Designing a nanobody against a lamprey galectin

The target is a galectin from lampreys (Petromyzontidae), possibly one domain of the protein: MGSLEVPYELPVADGVNFGWCLTVRGAILDNPTGFTLNLRTADGNIALHLNPRFQDGDAGRVVVLNSLLGDSWGSEERPGEFPFAAGEPFEVRLRCCEDVFRVEVNDVIPLCDFRHRAEASSITSVHISGDVSLSAVETS

The starting binder is a nanobody (VHH) of 115 residues: QVQLVESGGGLVQAGGSLRLSCAASGFTFSVREMYWYRQAPGKEREWVAAIDPGGGLREYADSVKGRFTISRDNAKNTVYLQMNSLKPEDTAVYYCYVFARGDYWGQGTQVTVSA

Predicted complex (target, then binder):
Amino acid sequence: MGSLEVPYELPVADGVNFGWCLTVRGAILDNPTGFTLNLRTADGNIALHLNPRFQDGDAGRVVVLNSLLGDSWGSEERPGEFPFAAGEPFEVRLRCCEDVFRVEVNDVIPLCDFRHRAEASSITSVHISGDVSLSAVETS
Amino acid sequence: QVQLVESGGGLVQAGGSLRLSCAASGFTFSVREMYWYRQAPGKEREWVAAIDPGGGLREYADSVKGRFTISRDNAKNTVYLQMNSLKPEDTAVYYCYVFARGDYWGQGTQVTVSA
Repeated sequence: MGSLEVPYELPVADGVNFGWCLTVRGAILDNPTGFTLNLRTADGNIALHLNPRFQDGDAGRVVVLNSLLGDSWGSEERPGEFPFAAGEPFEVRLRCCEDVFRVEVNDVIPLCDFRHRAEASSITSVHISGDVSLSAVETS
Repeated sequence: QVQLVESGGGLVQAGGSLRLSCAASGFTFSVREMYWYRQAPGKEREWVAAIDPGGGLREYADSVKGRFTISRDNAKNTVYLQMNSLKPEDTAVYYCYVFARGDYWGQGTQVTVSA
């Protein structure tokens, strides 16, 4: 089975609305630094930035979520769990709910809810980069 | 006006090294992901490397892993590509790229690797 080229971009033709779900499947590479999943807008904002880091100074392994609005990074959100491992497969789901994106990893681990900071309907693409291989990037 | 200006290309023998630079202006460099692409004669442009805003996450195409290193200096608004152990198949025009209110490309710098 072939892998998708990383960095990977998936256009979102009709924006993101309540009920939208993104599923990303892949594997963490060996000796990773981290990876990034961005929900981008046409005007250059990032509505949701998901960035698992395998080494973040003294904090160690941490998942960081944020936004980039008007060229300013917002407040970081750092859920306490790190559900990724070097060399292991993963599945990330983002579900667009009324007030949040619900972030789940590996089916059964709710990682966090990320409150909307930008209108979800303004999202025009998904961009994934970093130390992963990708087998599927799907929306529904 | 977003502007990306590549420099540092040239002619080098196989096994040699070059360091490319991309000077950026017209956008807030320190908050943007930066990319290098290349285009060999008769081929489509292909991705080479990417670096996150802080410089901690760096990614490479399989064909250059272990030989190329992307880095950035946010104080100088500059992204770099250190190219070691160069091969003739690395011969291409190298472009820097940013997504910032649109897709912006530099004019490119020629790298030619002789056998």

The site spans target strands carrying N38, R40, G44, I46, N51 and L68, and loops carrying T33, G34, D71, W73, G130 and D131. Numbering runs sequentially along each chain, without an antibody scheme. Every structure and binding verdict here comes from computation, not experiment. Each trial makes one swap in the best design so far and is compared with it.

Q: What does F99L, in the binder's CDR3, do?

A: The modelled interaction gets much weaker. F99 lies against target R40 and G44, whereas the leucine variant cannot be placed reliably. A flat ring may suit the arginine and the exposed glycine backbone better than a branched chain does. F99 stays.

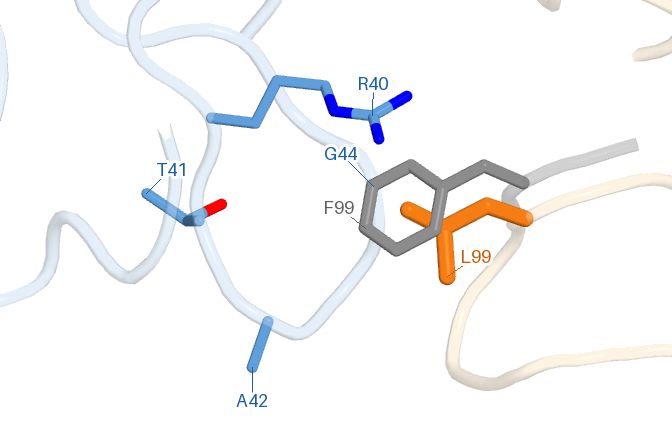
F99L near target R40 and G44, with the old side chain gray, the new one orange and target residues blue. In every panel, a dashed line is a polar contact in that particular model; the description keeps to bonds found in a majority of the models.

Q: How does E33Q, in CDR1, fare?

A: Computed binding hardly changes, so E33 stays. The glutamate hydrogen-bonds to target N38 and forms a salt bridge with R40, while neutral glutamine only brushes T36 and S129. Other contacts shift both ways, and the salt bridge appears dispensable.

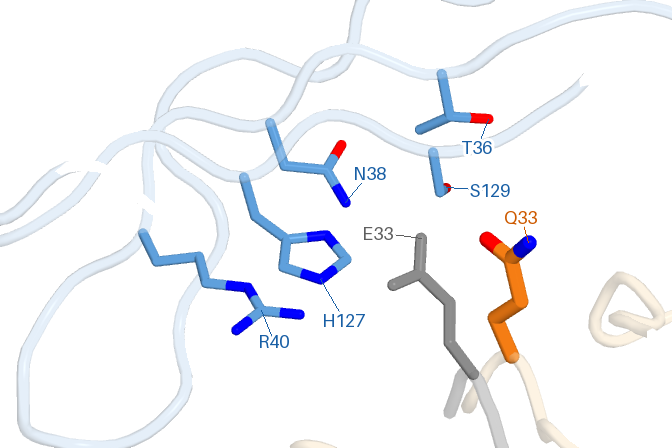
E33Q with target T36, N38, R40, H127 and S129.

Q: What comes of F99M, in CDR3?

A: The variant is far less likely to bind, by the model, and is dropped. No dependable pose emerges once the ring on target R40 and G44 is gone. Methionine is hydrophobic and flexible, which suggests that greasiness alone is insufficient here.

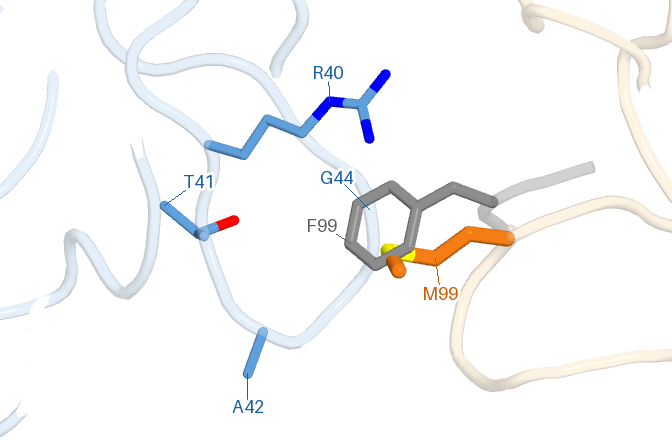
F99M with target R40, T41, A42 and G44.

Q: What is the effect of P53L, in CDR2?

A: Computed binding falls sharply, and P53 stays. The proline only grazes target W73, yet leucine leaves the docking uncertain. So light a contact does not explain the loss; proline may hold the loop's shape, or leucine may be too bulky.

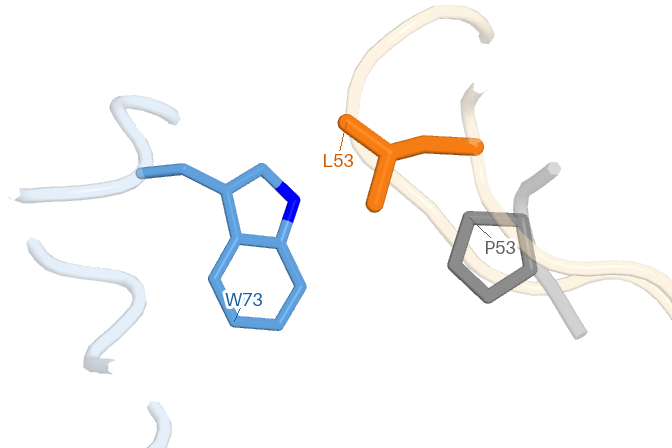
P53L beside target W73.

Q: What happens with G56L, in CDR2?

A: It scores far below the best design so far and is discarded. G56 makes only glancing contact with target T33, and the variant has no trustworthy pose. Glycine permits backbone angles that leucine disfavors, so the loop may need it.

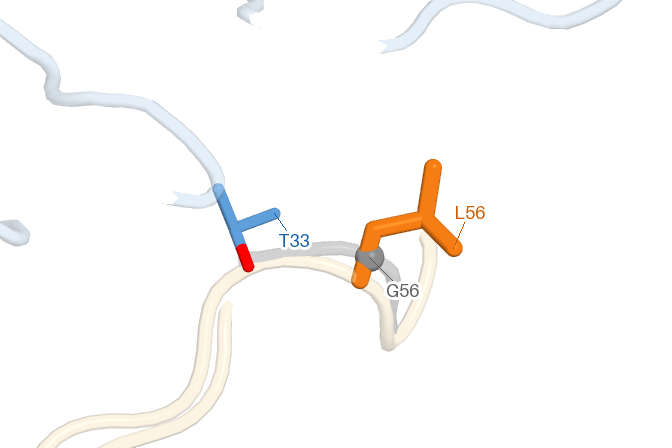
G56L beside target T33.

Q: How does F99W, in CDR3, fare?

A: The modelled interaction gets much stronger, and W99 is carried forward. Tryptophan keeps the packing on target R40 and G44 and also reaches I46, probably because its ring system is broader. The backbone of binder V31 gains a hydrogen bond to target W73, while binder Y35 and W47 lose some contacts.

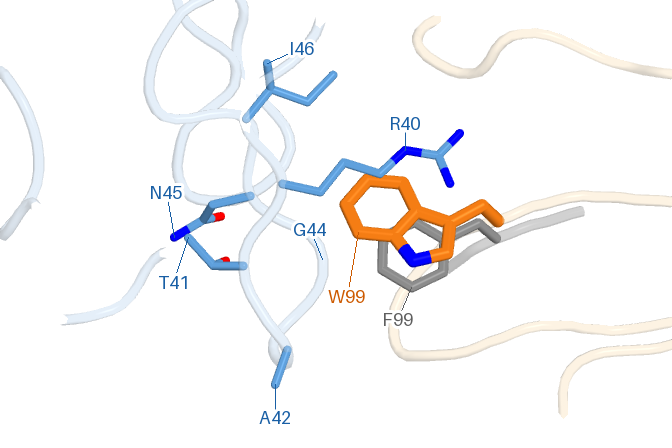
F99W with target R40, G44, N45 and I46.

Q: What does L57Q, in CDR2, do?

A: Computed binding goes up, and Q57 joins W99 in the best design so far. Leucine rests on target T33, whereas glutamine lies against target R53 and hydrogen-bonds to the backbone of target Q55. An amide plausibly suits these polar surroundings better than a hydrocarbon.

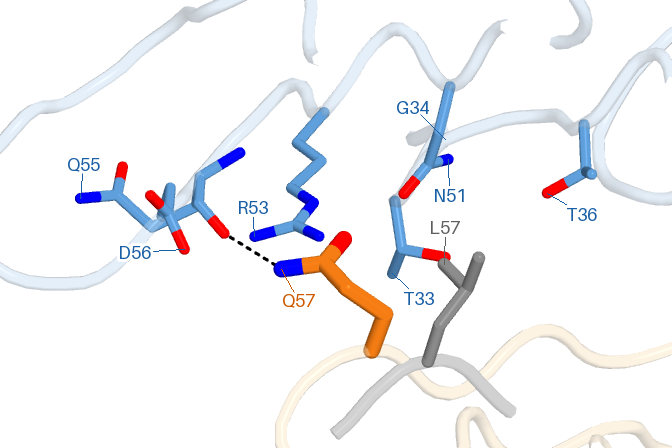
L57Q with target T33, G34, N51, R53 and Q55.

Q: What comes of R58K, in CDR2?

A: The two designs score about level, so R58 stays. Both residues hydrogen-bond to target T33 through their own backbone, which likely explains why exchanging one positive side chain for another matters little.

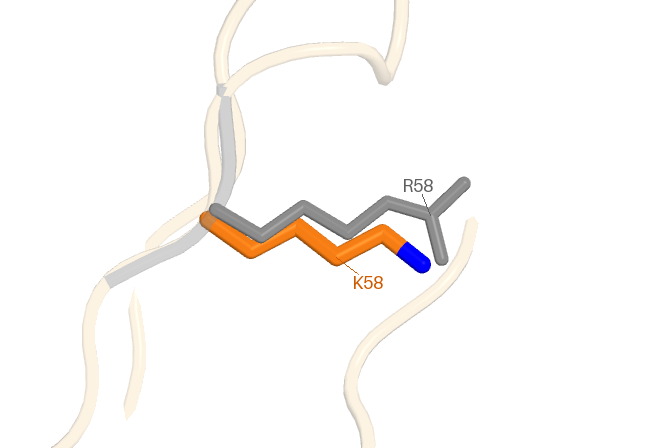
R58K, with no target residue close enough to be drawn.

Q: What is the effect of V31R, in CDR1?

A: The swap is predicted to weaken binding greatly and is not kept. V31 nestles against target L68, D71 and W73, with its backbone hydrogen-bonded to W73. The arginine variant finds no reliable pose. Despite the nearby aspartate, a long charged chain probably fits this largely hydrophobic spot poorly.

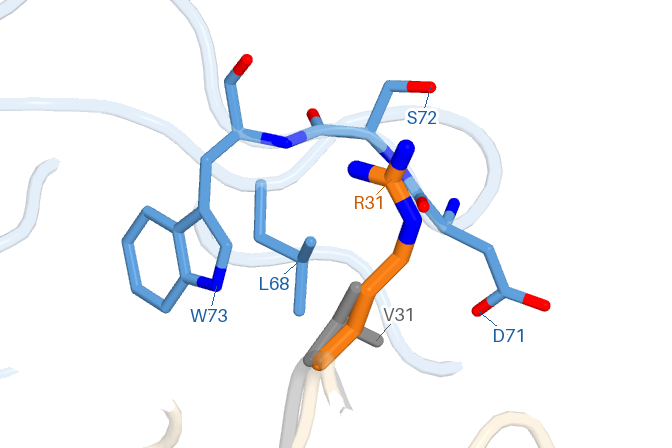
V31R laid onto the earlier design's pose, with target L68, D71, S72 and W73.

Q: What happens with W99I, in CDR3?

A: Computed binding drops steeply, so W99 stays. Tryptophan covers target R40, G44, N45 and I46 in this design, while isoleucine leaves the complex poorly defined. As with leucine and methionine, the missing aromatic face is the likely cause.

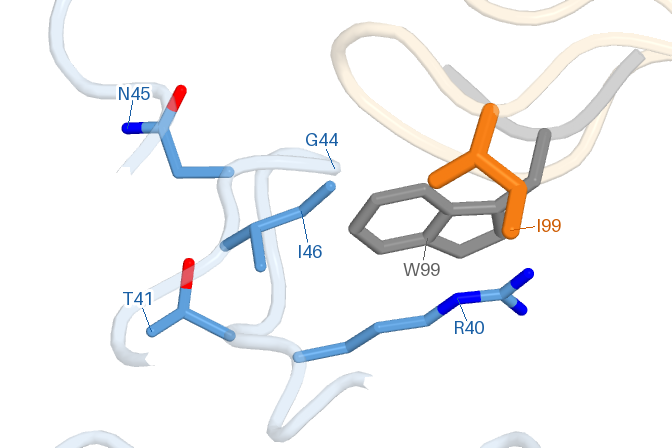
W99I with target R40, G44, N45 and I46.

Q: How does W99F, in CDR3, fare?

A: It scores below the best design so far, and W99 again stays. Phenylalanine holds target R40 and G44 but gives up N45 and I46. New contacts elsewhere, including a hydrogen bond from binder Y97 and a salt bridge from binder D103 to R40, do not compensate. The larger ring's reach seems to matter.

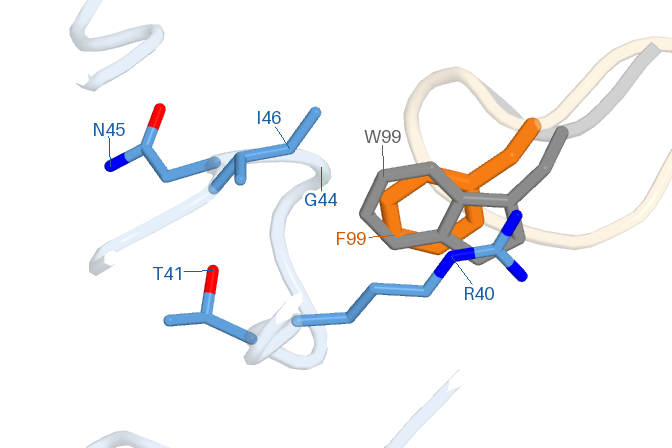
W99F with target R40, G44, N45 and I46.

Q: What does E59N, in CDR2, do?

A: The variant is more likely to bind, by the model, and N59 is kept alongside Q57 and W99. Glutamate here merely rests on target G130. Asparagine keeps that contact and hydrogen-bonds to T33, D131 and the G34 backbone, while binder Q57 now touches G34. A short neutral amide can both donate and accept hydrogen bonds, and may also relieve repulsion from D131.

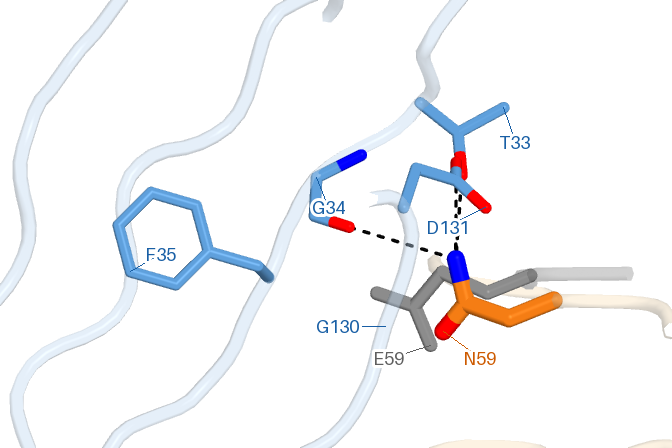
E59N with target T33, G34, G130 and D131.

Q: What comes of A100G, in CDR3?

A: Predicted binding is essentially unchanged, and A100 stays. Alanine skims target D43 and G44, and glycine skims A42 and G44, so the methyl group seems to add little. Binder R101 gains contact with D43, while N59 loses its bond to the G34 backbone.

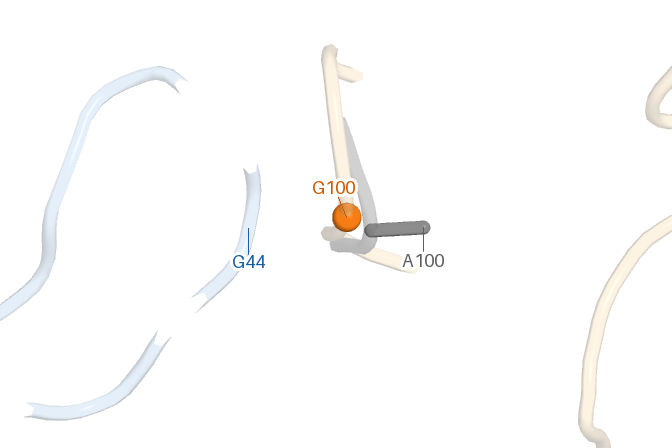
A100G beside target G44.

Q: What is the effect of R32M, in CDR1?

A: The modelled interaction becomes far weaker, so R32 stays. Arginine links the target's G44 backbone, by a hydrogen bond, with D71, by a salt bridge. Methionine makes neither and only grazes L68, and binder W99 loses I46. Binder R101 and Y35 gain contacts, but these apparently cannot replace the arginine's charged tip.

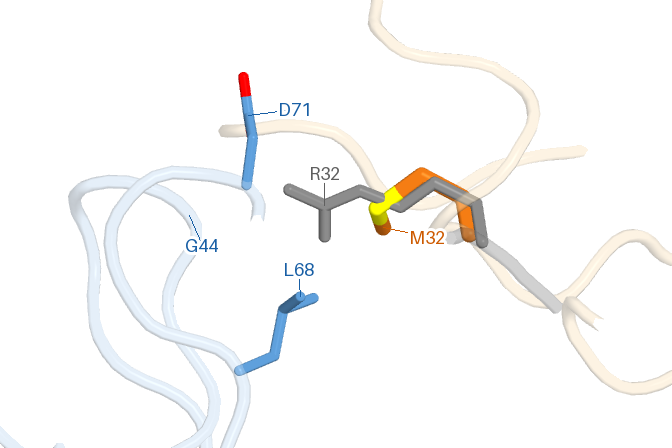
R32M with target G44, L68 and D71.

Q: What happens with T28K, in CDR1?

A: Computed binding holds about steady, and T28 stays. Threonine touches and hydrogen-bonds to target D71. Lysine also touches it, but bonds to its backbone and forms no salt bridge, so the added charge seems to bring little.

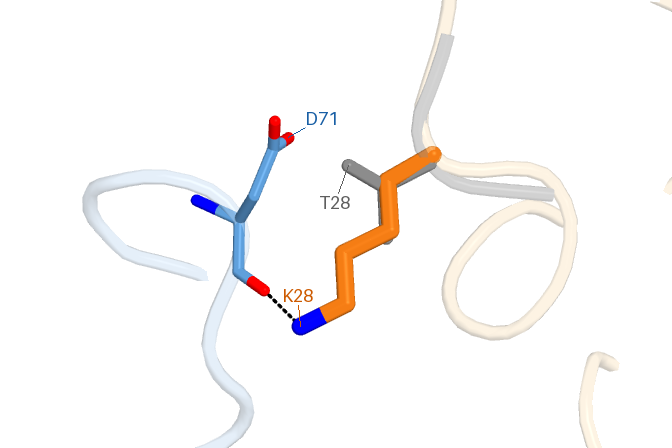
T28K beside target D71.

Q: How does Y97D, in CDR3, fare?

A: The variant is much less likely to bind, by the model, and is dropped. Y97 only brushes target R40, and aspartate makes no lasting target contact despite its complementary charge. Binder W99 loses I46, and N59 loses its bond to the G34 backbone. Tyrosine's own contact hardly explains this; it may support the neighboring binder structure.

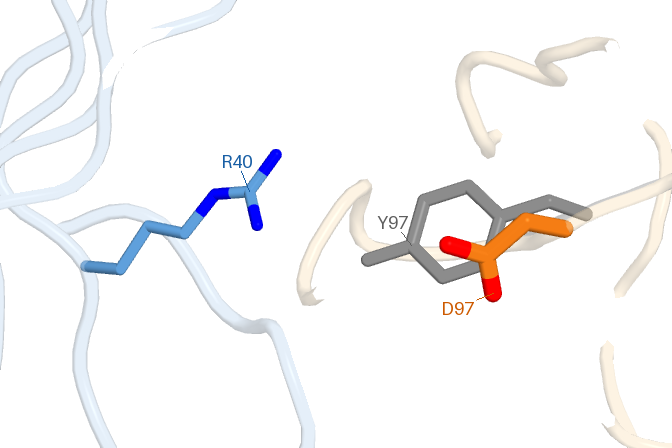
Y97D beside target R40.

Q: What does T28A, in CDR1, do?

A: The modelled interaction stays much the same, and T28 is retained. Alanine still touches target D71 without the hydrogen bond. Taken with the lysine result, this suggests a tolerant position.

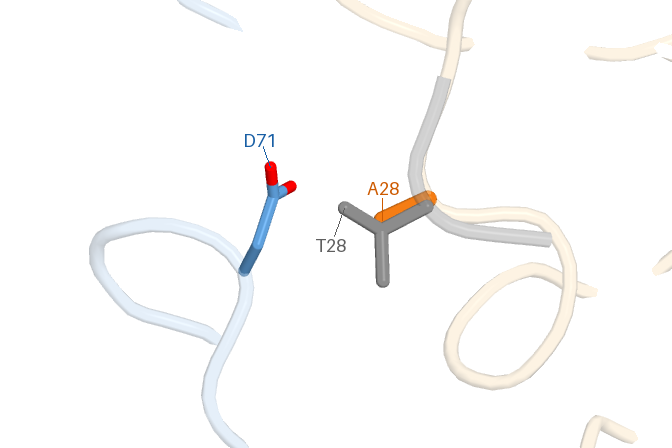
T28A beside target D71.

The overall best design carries L57Q, E59N and F99W, has a confidently predicted interface and scores far above the start: QVQLVESGGGLVQAGGSLRLSCAASGFTFSVREMYWYRQAPGKEREWVAAIDPGGGQRNYADSVKGRFTISRDNAKNTVYLQMNSLKPEDTAVYYCYVWARGDYWGQGTQVTVSA

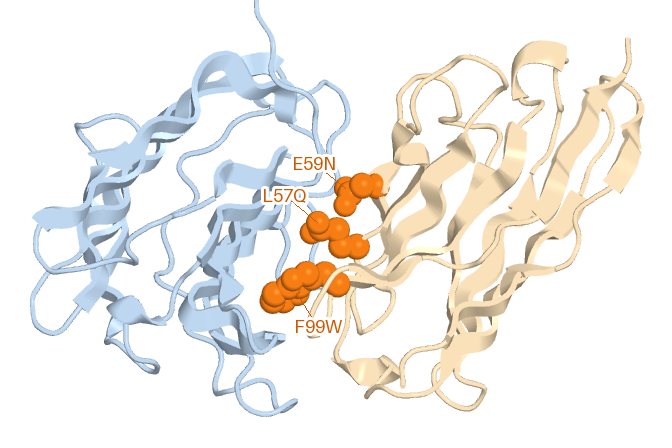
The whole final complex, with the target pale blue, the binder pale orange and the side chains that differ from the start as orange spheres.

For this target, the predictions favor a broad aromatic ring at binder position 99, with tryptophan covering target R40, G44 and I46. In CDR1, they favor arginine at 32, linking target G44 and D71, and compact, hydrophobic valine at 31 against target L68 and W73. In CDR2, they favor neutral amides: asparagine at 59 for target T33, G34 and D131, and glutamine at 57, which in the final model touches target G34 and hydrogen-bonds to N51.

Binder positions 28, 33, 58 and 100 tolerate the swaps tried. The predictions argue against non-aromatic side chains at 99, arginine at 31 and methionine at 32. They also favor keeping binder P53, G56 and Y97, whose replacement is costly in the model even though their direct contacts are light.